A cysteine, the first of a Cys-Pro-Pro-Cys motif, marks the site we are looking at. It belongs to a TlpA family protein disulfide reductase from Pseudomonadota, our target for a 72-residue minibinder.

Here is the target: MRLLSALFVLLALSMTSPVRAQEQPQESYRAINGLTLTVGQPVHDFAGPANLGSFRGKPLVINFYSAYCPPCIREIPKLNALKQLNPDLQVLSVTPDSPSDAAAYAKERHLAWPIAAPGQDYVFETLGVKVFPVFAILDEQGNLVSATYANQLGGEDGDATLAGITRWIESSLSVKIH

And here is the starting binder: MLTEEEKKEFEELKEKLKKYFEENGVEIEFYGNNAVYIRDPRSPYNGQFLRLYSEEEMLKFLRELAEYYLEK

Predicted starting complex, target first:
Amino acid sequence: MRLLSALFVLLALSMTSPVRAQEQPQESYRAINGLTLTVGQPVHDFAGPANLGSFRGKPLVINFYSAYCPPCIREIPKLNALKQLNPDLQVLSVTPDSPSDAAAYAKERHLAWPIAAPGQDYVFETLGVKVFPVFAILDEQGNLVSATYANQLGGEDGDATLAGITRWIESSLSVKIH
Amino acid sequence: MLTEEEKKEFEELKEKLKKYFEENGVEIEFYGNNAVYIRDPRSPYNGQFLRLYSEEEMLKFLRELAEYYLEK
Repeated sequence: MRLLSALFVLLALSMTSPVRAQEQPQESYRAINGLTLTVGQPVHDFAGPANLGSFRGKPLVINFYSAYCPPCIREIPKLNALKQLNPDLQVLSVTPDSPSDAAAYAKERHLAWPIAAPGQDYVFETLGVKVFPVFAILDEQGNLVSATYANQLGGEDGDATLAGITRWIESSLSVKIH
Repeated sequence: MLTEEEKKEFEELKEKLKKYFEENGVEIEFYGNNAVYIRDPRSPYNGQFLRLYSEEEMLKFLRELAEYYLEK
């Protein structure tokens, strides 16, 4: 029961606060699925030739997905369109799934982004990503610029939209893209 | 590993949540015992797919969902 401190401030305003679009996960949800990613800090890397370190020198847009995730699957056309419209944009999908399941997913669902499958422990524990889909952007040095749940980038159905993803990238990197 | 009591609670919570979501026109879908999808425009869980290591972690989450949806 953690309501008392927020209630004191809200009583002074006579209006309910508008819903905050970019709030971190709610208190109870955070107890299970808190992101360990911190804006301004390096994101811990994984081993392998196609690790995050291999992308240094340019910003990197990451999409975290899991197989069977309905909004992840519905996102694929939007991810593909984003890359097609912005061929120089550096992108990566990251999954807790096995490498073989990731390859099957890309083939069956037609995901055109490159995929890293670094293992469940990296995704779930090192990064704290257990809710999908999630987007993150790293700068040229691998420091986190922004991370957000996909439901913050879209419409009322909770699915990110191409426009929402595009605006979030533009805002995060202070650039214009297509 | 869940105890027999915990397995019973697990199934009861899933059934209560499924009933609540059906009655309120929102979506919950369970994938085995360690993943769940929720679509509810009125909550922060909207459009989110949760994947956990174990039944034990899922039971903890089901208790939190029940507190959020069924007790308030």

Every structure and binding effect that follows is predicted; none is measured.

The binder lays its third strand along a target loop, pairing the backbones of its Phe49 and Arg51 with the target's Phe132 and Lys130. Its second helix rests against target residues Ser28, Tyr29 and Ile32. Each mutant of the binder is made from, and compared with, the best design so far, which I call the baseline.

We begin on the third strand with Phe49Met, which is predicted to impair binding. The phenylalanine ring covers the target's Ser66, Tyr68, Pro70, Phe132 and our cysteine, Cys69. Methionine keeps the backbone pairing but reaches only Cys69 and Phe132, so this patch seems to prefer a broad ring to a slender chain.

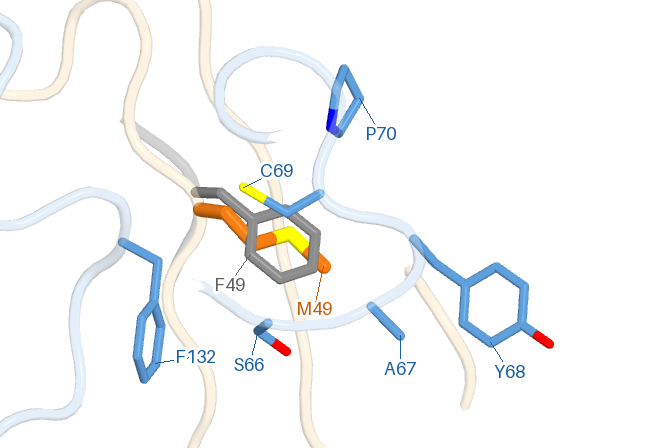
Phe49Met, with the old side chain gray, the new one orange, and target residues including Tyr68, Cys69 and Phe132 blue. Dashes in these pictures mark polar contacts in a single prediction; the text goes by what most predictions agree on, which may be fewer bonds.

Glu64Phe, on the second helix, leaves computed binding about the same. Glutamate touches the target's Ser28, and phenylalanine adds Tyr29 and Ile32. The contacts don't explain why that extra packing earns nothing.

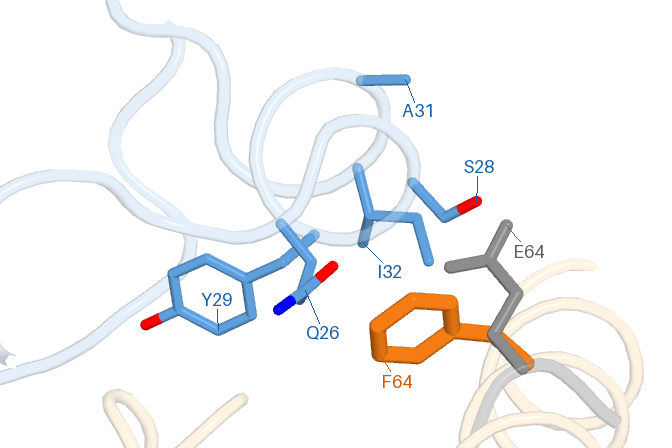
Glu64Phe beside target residues Ser28, Tyr29 and Ile32.

Now combine Tyr45Phe, Gly47Asn, Leu50Phe and Glu64Phe, and computed binding goes up. On the third strand, glycine 47 offered almost nothing, whereas asparagine lies against the target's Pro71 and hydrogen-bonds to Arg74, Asp159 and the Gly158 backbone. An amide both donates and accepts, which suits such mixed charges. Binder Phe50 trades leucine's contact with target Lys130 for Asn33 and Val131, while Phe45, in the binder loop before the strand, settles onto target Tyr29.

Glu64Phe was neutral alone, but we cannot single out any mutation for credit. All four enter the baseline.

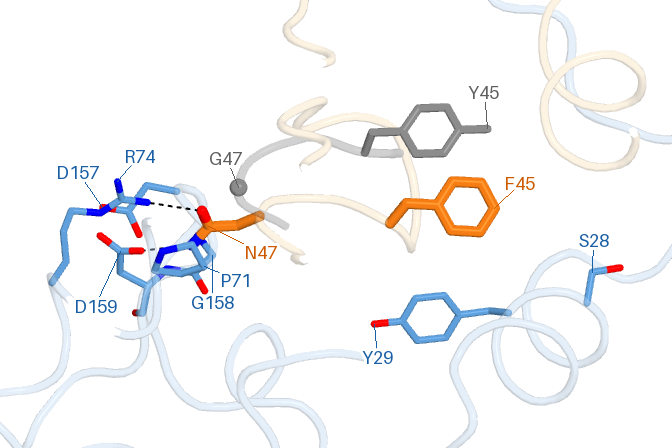
Gly47Asn and Tyr45Phe with target residues Tyr29, Pro71, Arg74 and Asp159.

Phe64Trp is expected neither to help nor to hurt. The larger ring holds the target's Ile32 and lets go of Ser28, so more bulk at this helix position brings no more coverage.

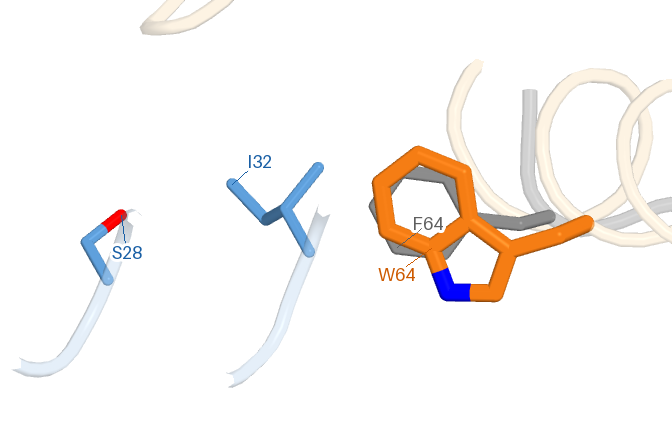
Phe64Trp near the target's Ser28 and Ile32.

Pro44Glu, Asn46Asp, Phe49Arg and Arg51Tyr together are predicted to impair binding severely. The binder can no longer be placed reliably, so we can discuss only what was there before. Its loop residues 44 and 46 used their backbones to hydrogen-bond to target Asn151. Its Phe49 covered the cysteine patch, and its Arg51 made a salt bridge to target Asp97 and hydrogen bonds to Ser66 and Gln120. Putting charge on a largely nonpolar patch while removing the partner of Asp97 plausibly does harm, though the effects are not separated.

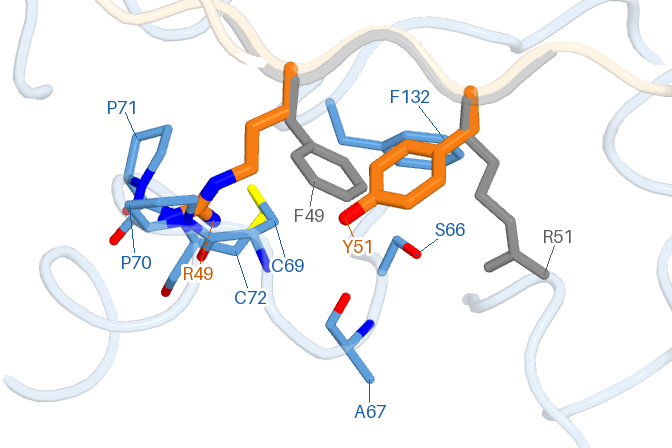
Arg51Tyr and Phe49Arg laid onto the baseline's pose, with target residues Ser66, Cys69, Pro70 and Phe132.

With Pro44Tyr, computed binding holds steady. This loop position gives up the target's Pro25 and the hydrogen bond to Asn151, and leans on Tyr29 and Tyr149 instead. It looks like an even trade.

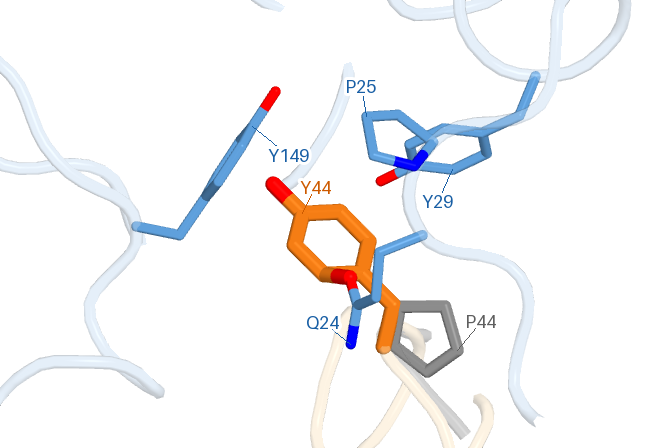
Pro44Tyr among target residues Pro25, Tyr29 and Tyr149.

Tyr53Lys, in the loop after the third strand, is predicted to improve binding. Tyrosine hydrogen-bonded to the target's Asp121 and rested on Phe124 and Glu125. Lysine forms a salt bridge with Glu125, and a positive charge probably suits this acidic stretch of helix. Other contacts move too, with binder Arg39 gaining a salt bridge to target Asp157. We carry Lys53 forward.

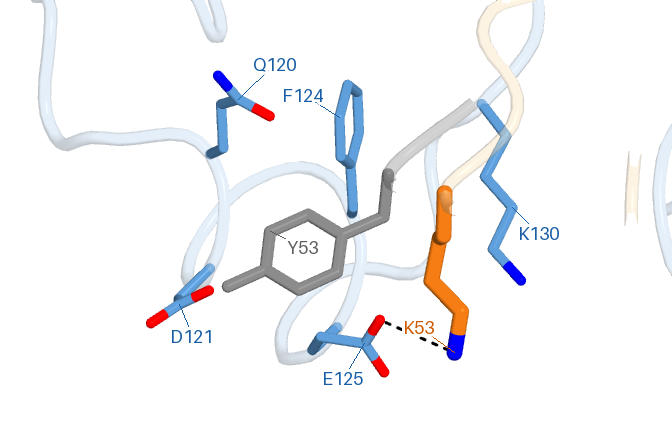
Tyr53Lys with the target's Asp121, Phe124 and Glu125.

Back on the helix, Phe64Met makes no appreciable difference to computed binding. In this baseline the ring lies on target Pro25, Gln26 and Tyr29, while methionine touches just Ser28. Position 64 seems to depend little on any particular partner.

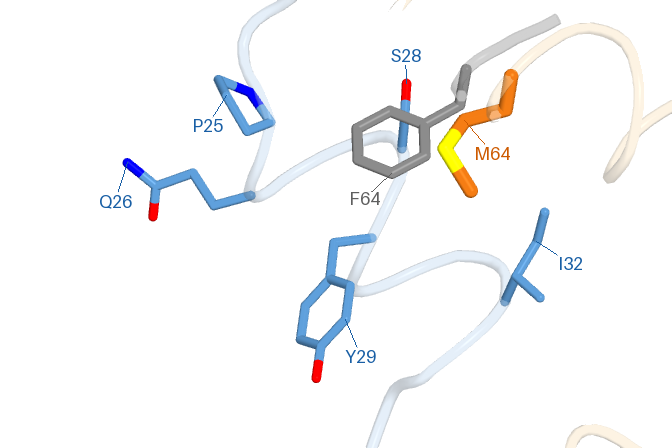
Phe64Met alongside target residues Pro25, Gln26, Ser28 and Tyr29.

A turn further along, Glu67Asp is predicted to be neutral. The shorter acid nearly loses touch with the target's Pro25, suggesting that this peripheral contact contributes little.

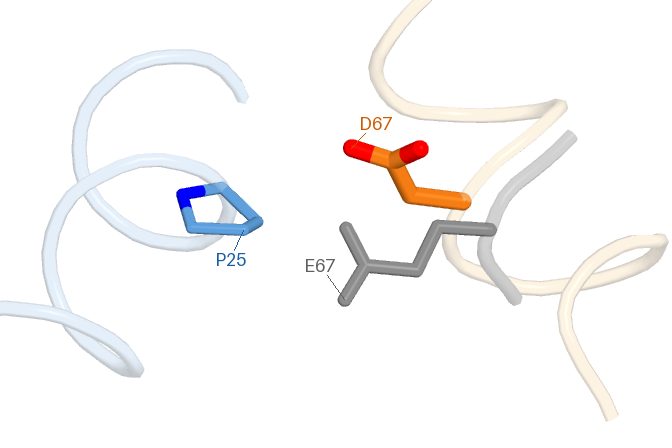
Glu67Asp next to the target's Pro25.

Take Phe45His, Gln48Gly, Glu57Arg and Phe64Tyr together, and computed binding goes down sharply. The binder shifts on the target. Its residues 45 and 64 lose their hold around target Tyr29, and glycine 48 has no side chain to press against target Val131. Glycine may also loosen the strand. On the second helix, Arg57 finds a salt bridge with target Glu125 but sits near the like charge of Lys130. Any of these could contribute.

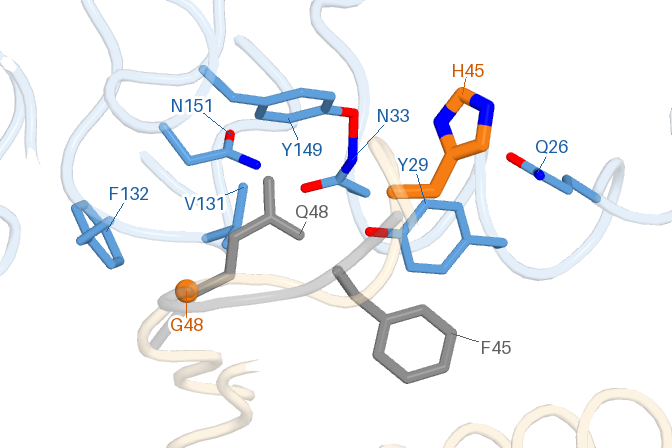
Phe45His and Gln48Gly with target residues Tyr29, Val131 and Phe132.

Phe45Trp is expected to leave binding much as it is. Either ring rests on the target's Tyr29, and tryptophan finds no additional partner.

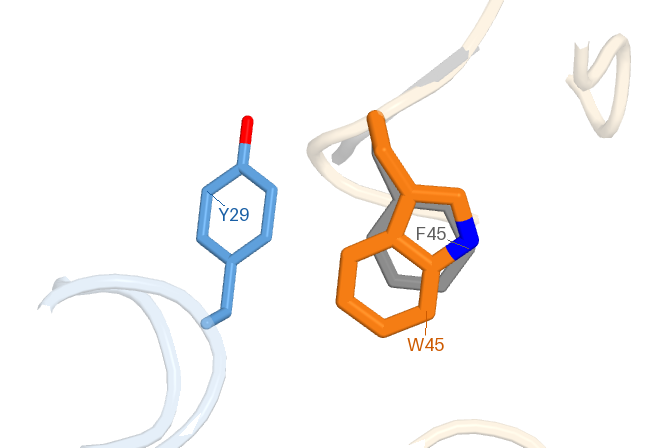
Phe45Trp beside the target's Tyr29.

Computed binding also stays level with Lys60His, on the second helix. Lysine only grazes the target's Glu23, and histidine only grazes Ser28, so little is exchanged.

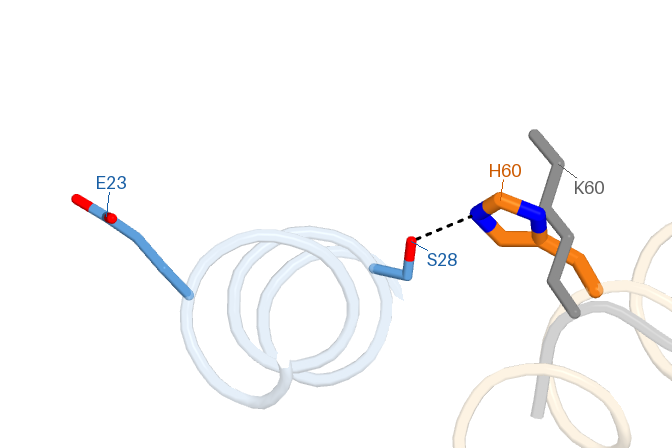
Lys60His with target residues Glu23 and Ser28.

On the second strand, Arg39Asn has little predicted effect. Arginine pairs with the target's Asp157 but lies close to its positive Arg74. Asparagine removes both attraction and repulsion, which may roughly cancel, even though binder Tyr37 also loses its hydrogen bond to Arg74.

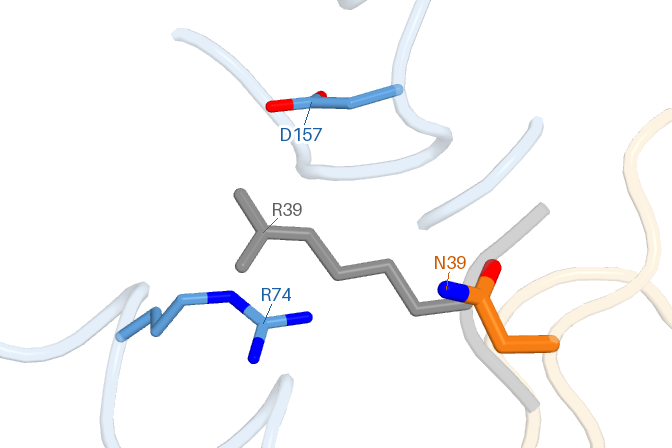
Arg39Asn near the target's Arg74 and Asp157.

Asn47Trp is expected to hurt. Tryptophan lies against target Asp157 and Gly158 and hydrogen-bonds to the Asp157 backbone, but it abandons Pro71 and the bonds to Arg74, Asp159 and the Gly158 backbone. Here position 47 changes alone, and I infer that the small amide's polar network is worth more than a large ring.

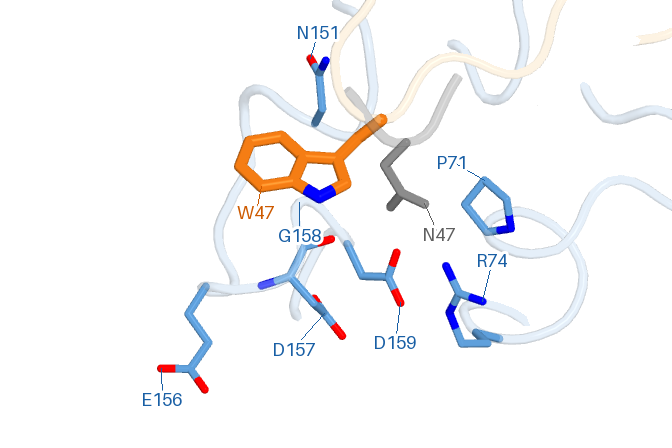
Asn47Trp amid target residues Pro71, Arg74, Asp157, Gly158 and Asp159.

Lys60Arg is predicted to leave binding essentially unchanged. The charge is retained and the faint touch on target Glu23 gives way to no lasting contact, as we might expect at the rim of an interface.

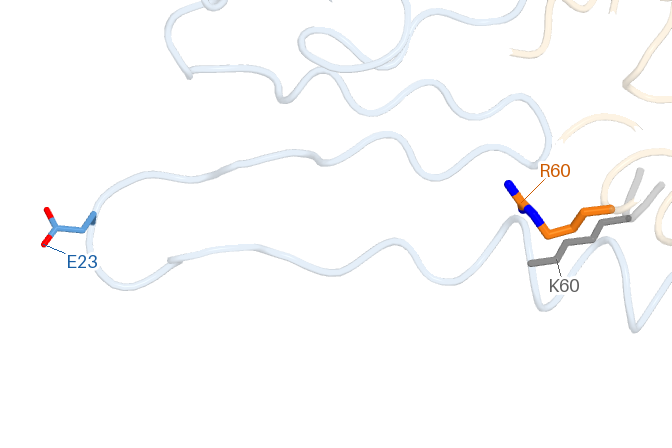
Lys60Arg and the target's Glu23.

Next door, Phe61Trp leaves computed binding where it was. Phenylalanine contacts the target's Ile32, and tryptophan extends to Tyr29 and Asn33 as well. As at position 64, wider packing on this target helix brings no clear gain, for reasons the contacts don't reveal.

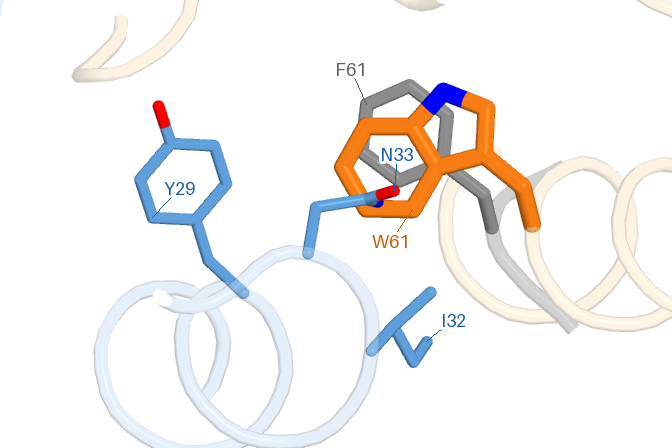
Phe61Trp with target residues Tyr29, Ile32 and Asn33.

The mutant combining Asn47Val, Arg51Lys, Phe61Asn and Phe64Lys is expected to hurt badly. The binder moves, its valine cannot reproduce the hydrogen bonds to target Arg74 and Asp159, and its now polar residues 61 and 64 disengage. Notice that binder Lys51 keeps arginine's contacts, including the salt bridge to target Asp97. That points toward the other mutations, without establishing that lysine is harmless.

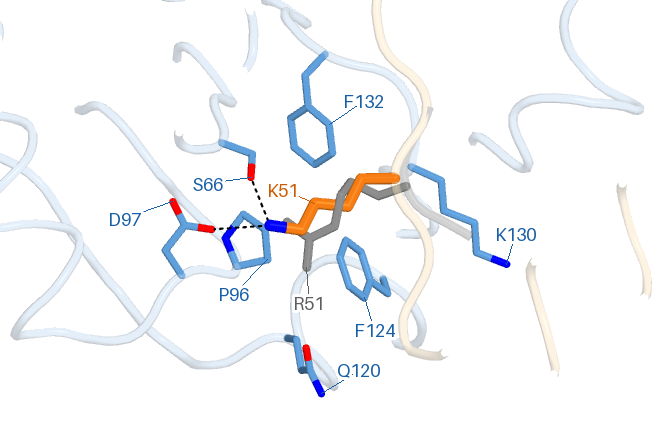
Arg51Lys with the target's Ser66, Asp97, Phe124, Lys130 and Phe132.

Leu52Arg, on the third strand, is predicted to improve binding. Leucine simply touched the target's Ile32. Arginine lies along target Lys130 and hydrogen-bonds to Asn33 and to the backbones of Ile32 and Lys130. Its length and hydrogen-bond donors probably let it link the target's helix and loop. Nearby, binder Phe49 regains target Pro70, and binder Arg51 regains target Gln120. Arg52 joins the baseline.

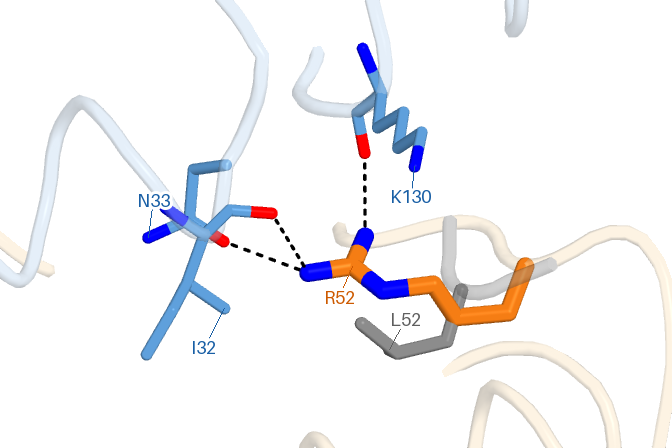
Leu52Arg with target residues Ile32, Asn33 and Lys130.

That gives us the best design overall, carrying Tyr45Phe, Gly47Asn, Leu50Phe, Leu52Arg, Tyr53Lys and Glu64Phe. Its computed binding is far better than the starting binder's, and its interface is predicted with confidence.

Its sequence is: MLTEEEKKEFEELKEKLKKYFEENGVEIEFYGNNAVYIRDPRSPFNNQFFRRKSEEEMLKFLRFLAEYYLEK

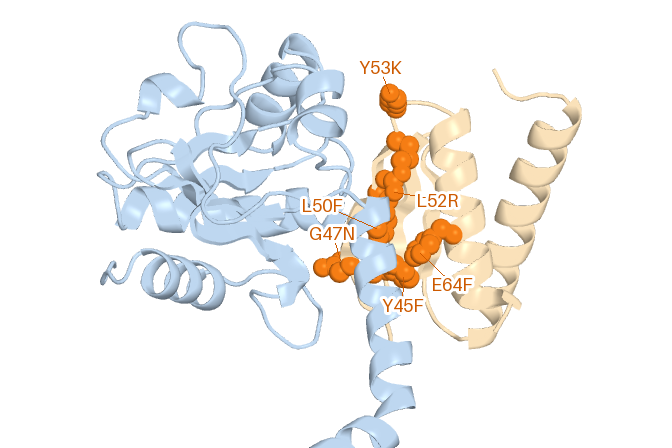
The whole final complex, with the target pale blue, the binder pale orange, and side chains that differ from the start as orange spheres.

So what does this target want? The predictions favor a binder strand paired with the backbone of target Lys130 and Phe132. Along it, they favor a small amide at 47 for target Arg74 and Asp159, an aromatic ring at 49 over target Cys69, and a positive side chain at 51 for target Asp97. They also favor arginine at 52, reaching target Asn33 and nearby backbone, and lysine at 53 facing target Glu125.

Around that core, the best design keeps nonpolar side chains at 45, 50, 61 and 64, though enlarging 45, 61 or 64 to tryptophan brings no predicted benefit. The predictions argue against methionine at 49 and tryptophan at 47. They argue most strongly against combinations that disturb the strand's contacts while also putting polar or charged residues into the flanking loop or helix.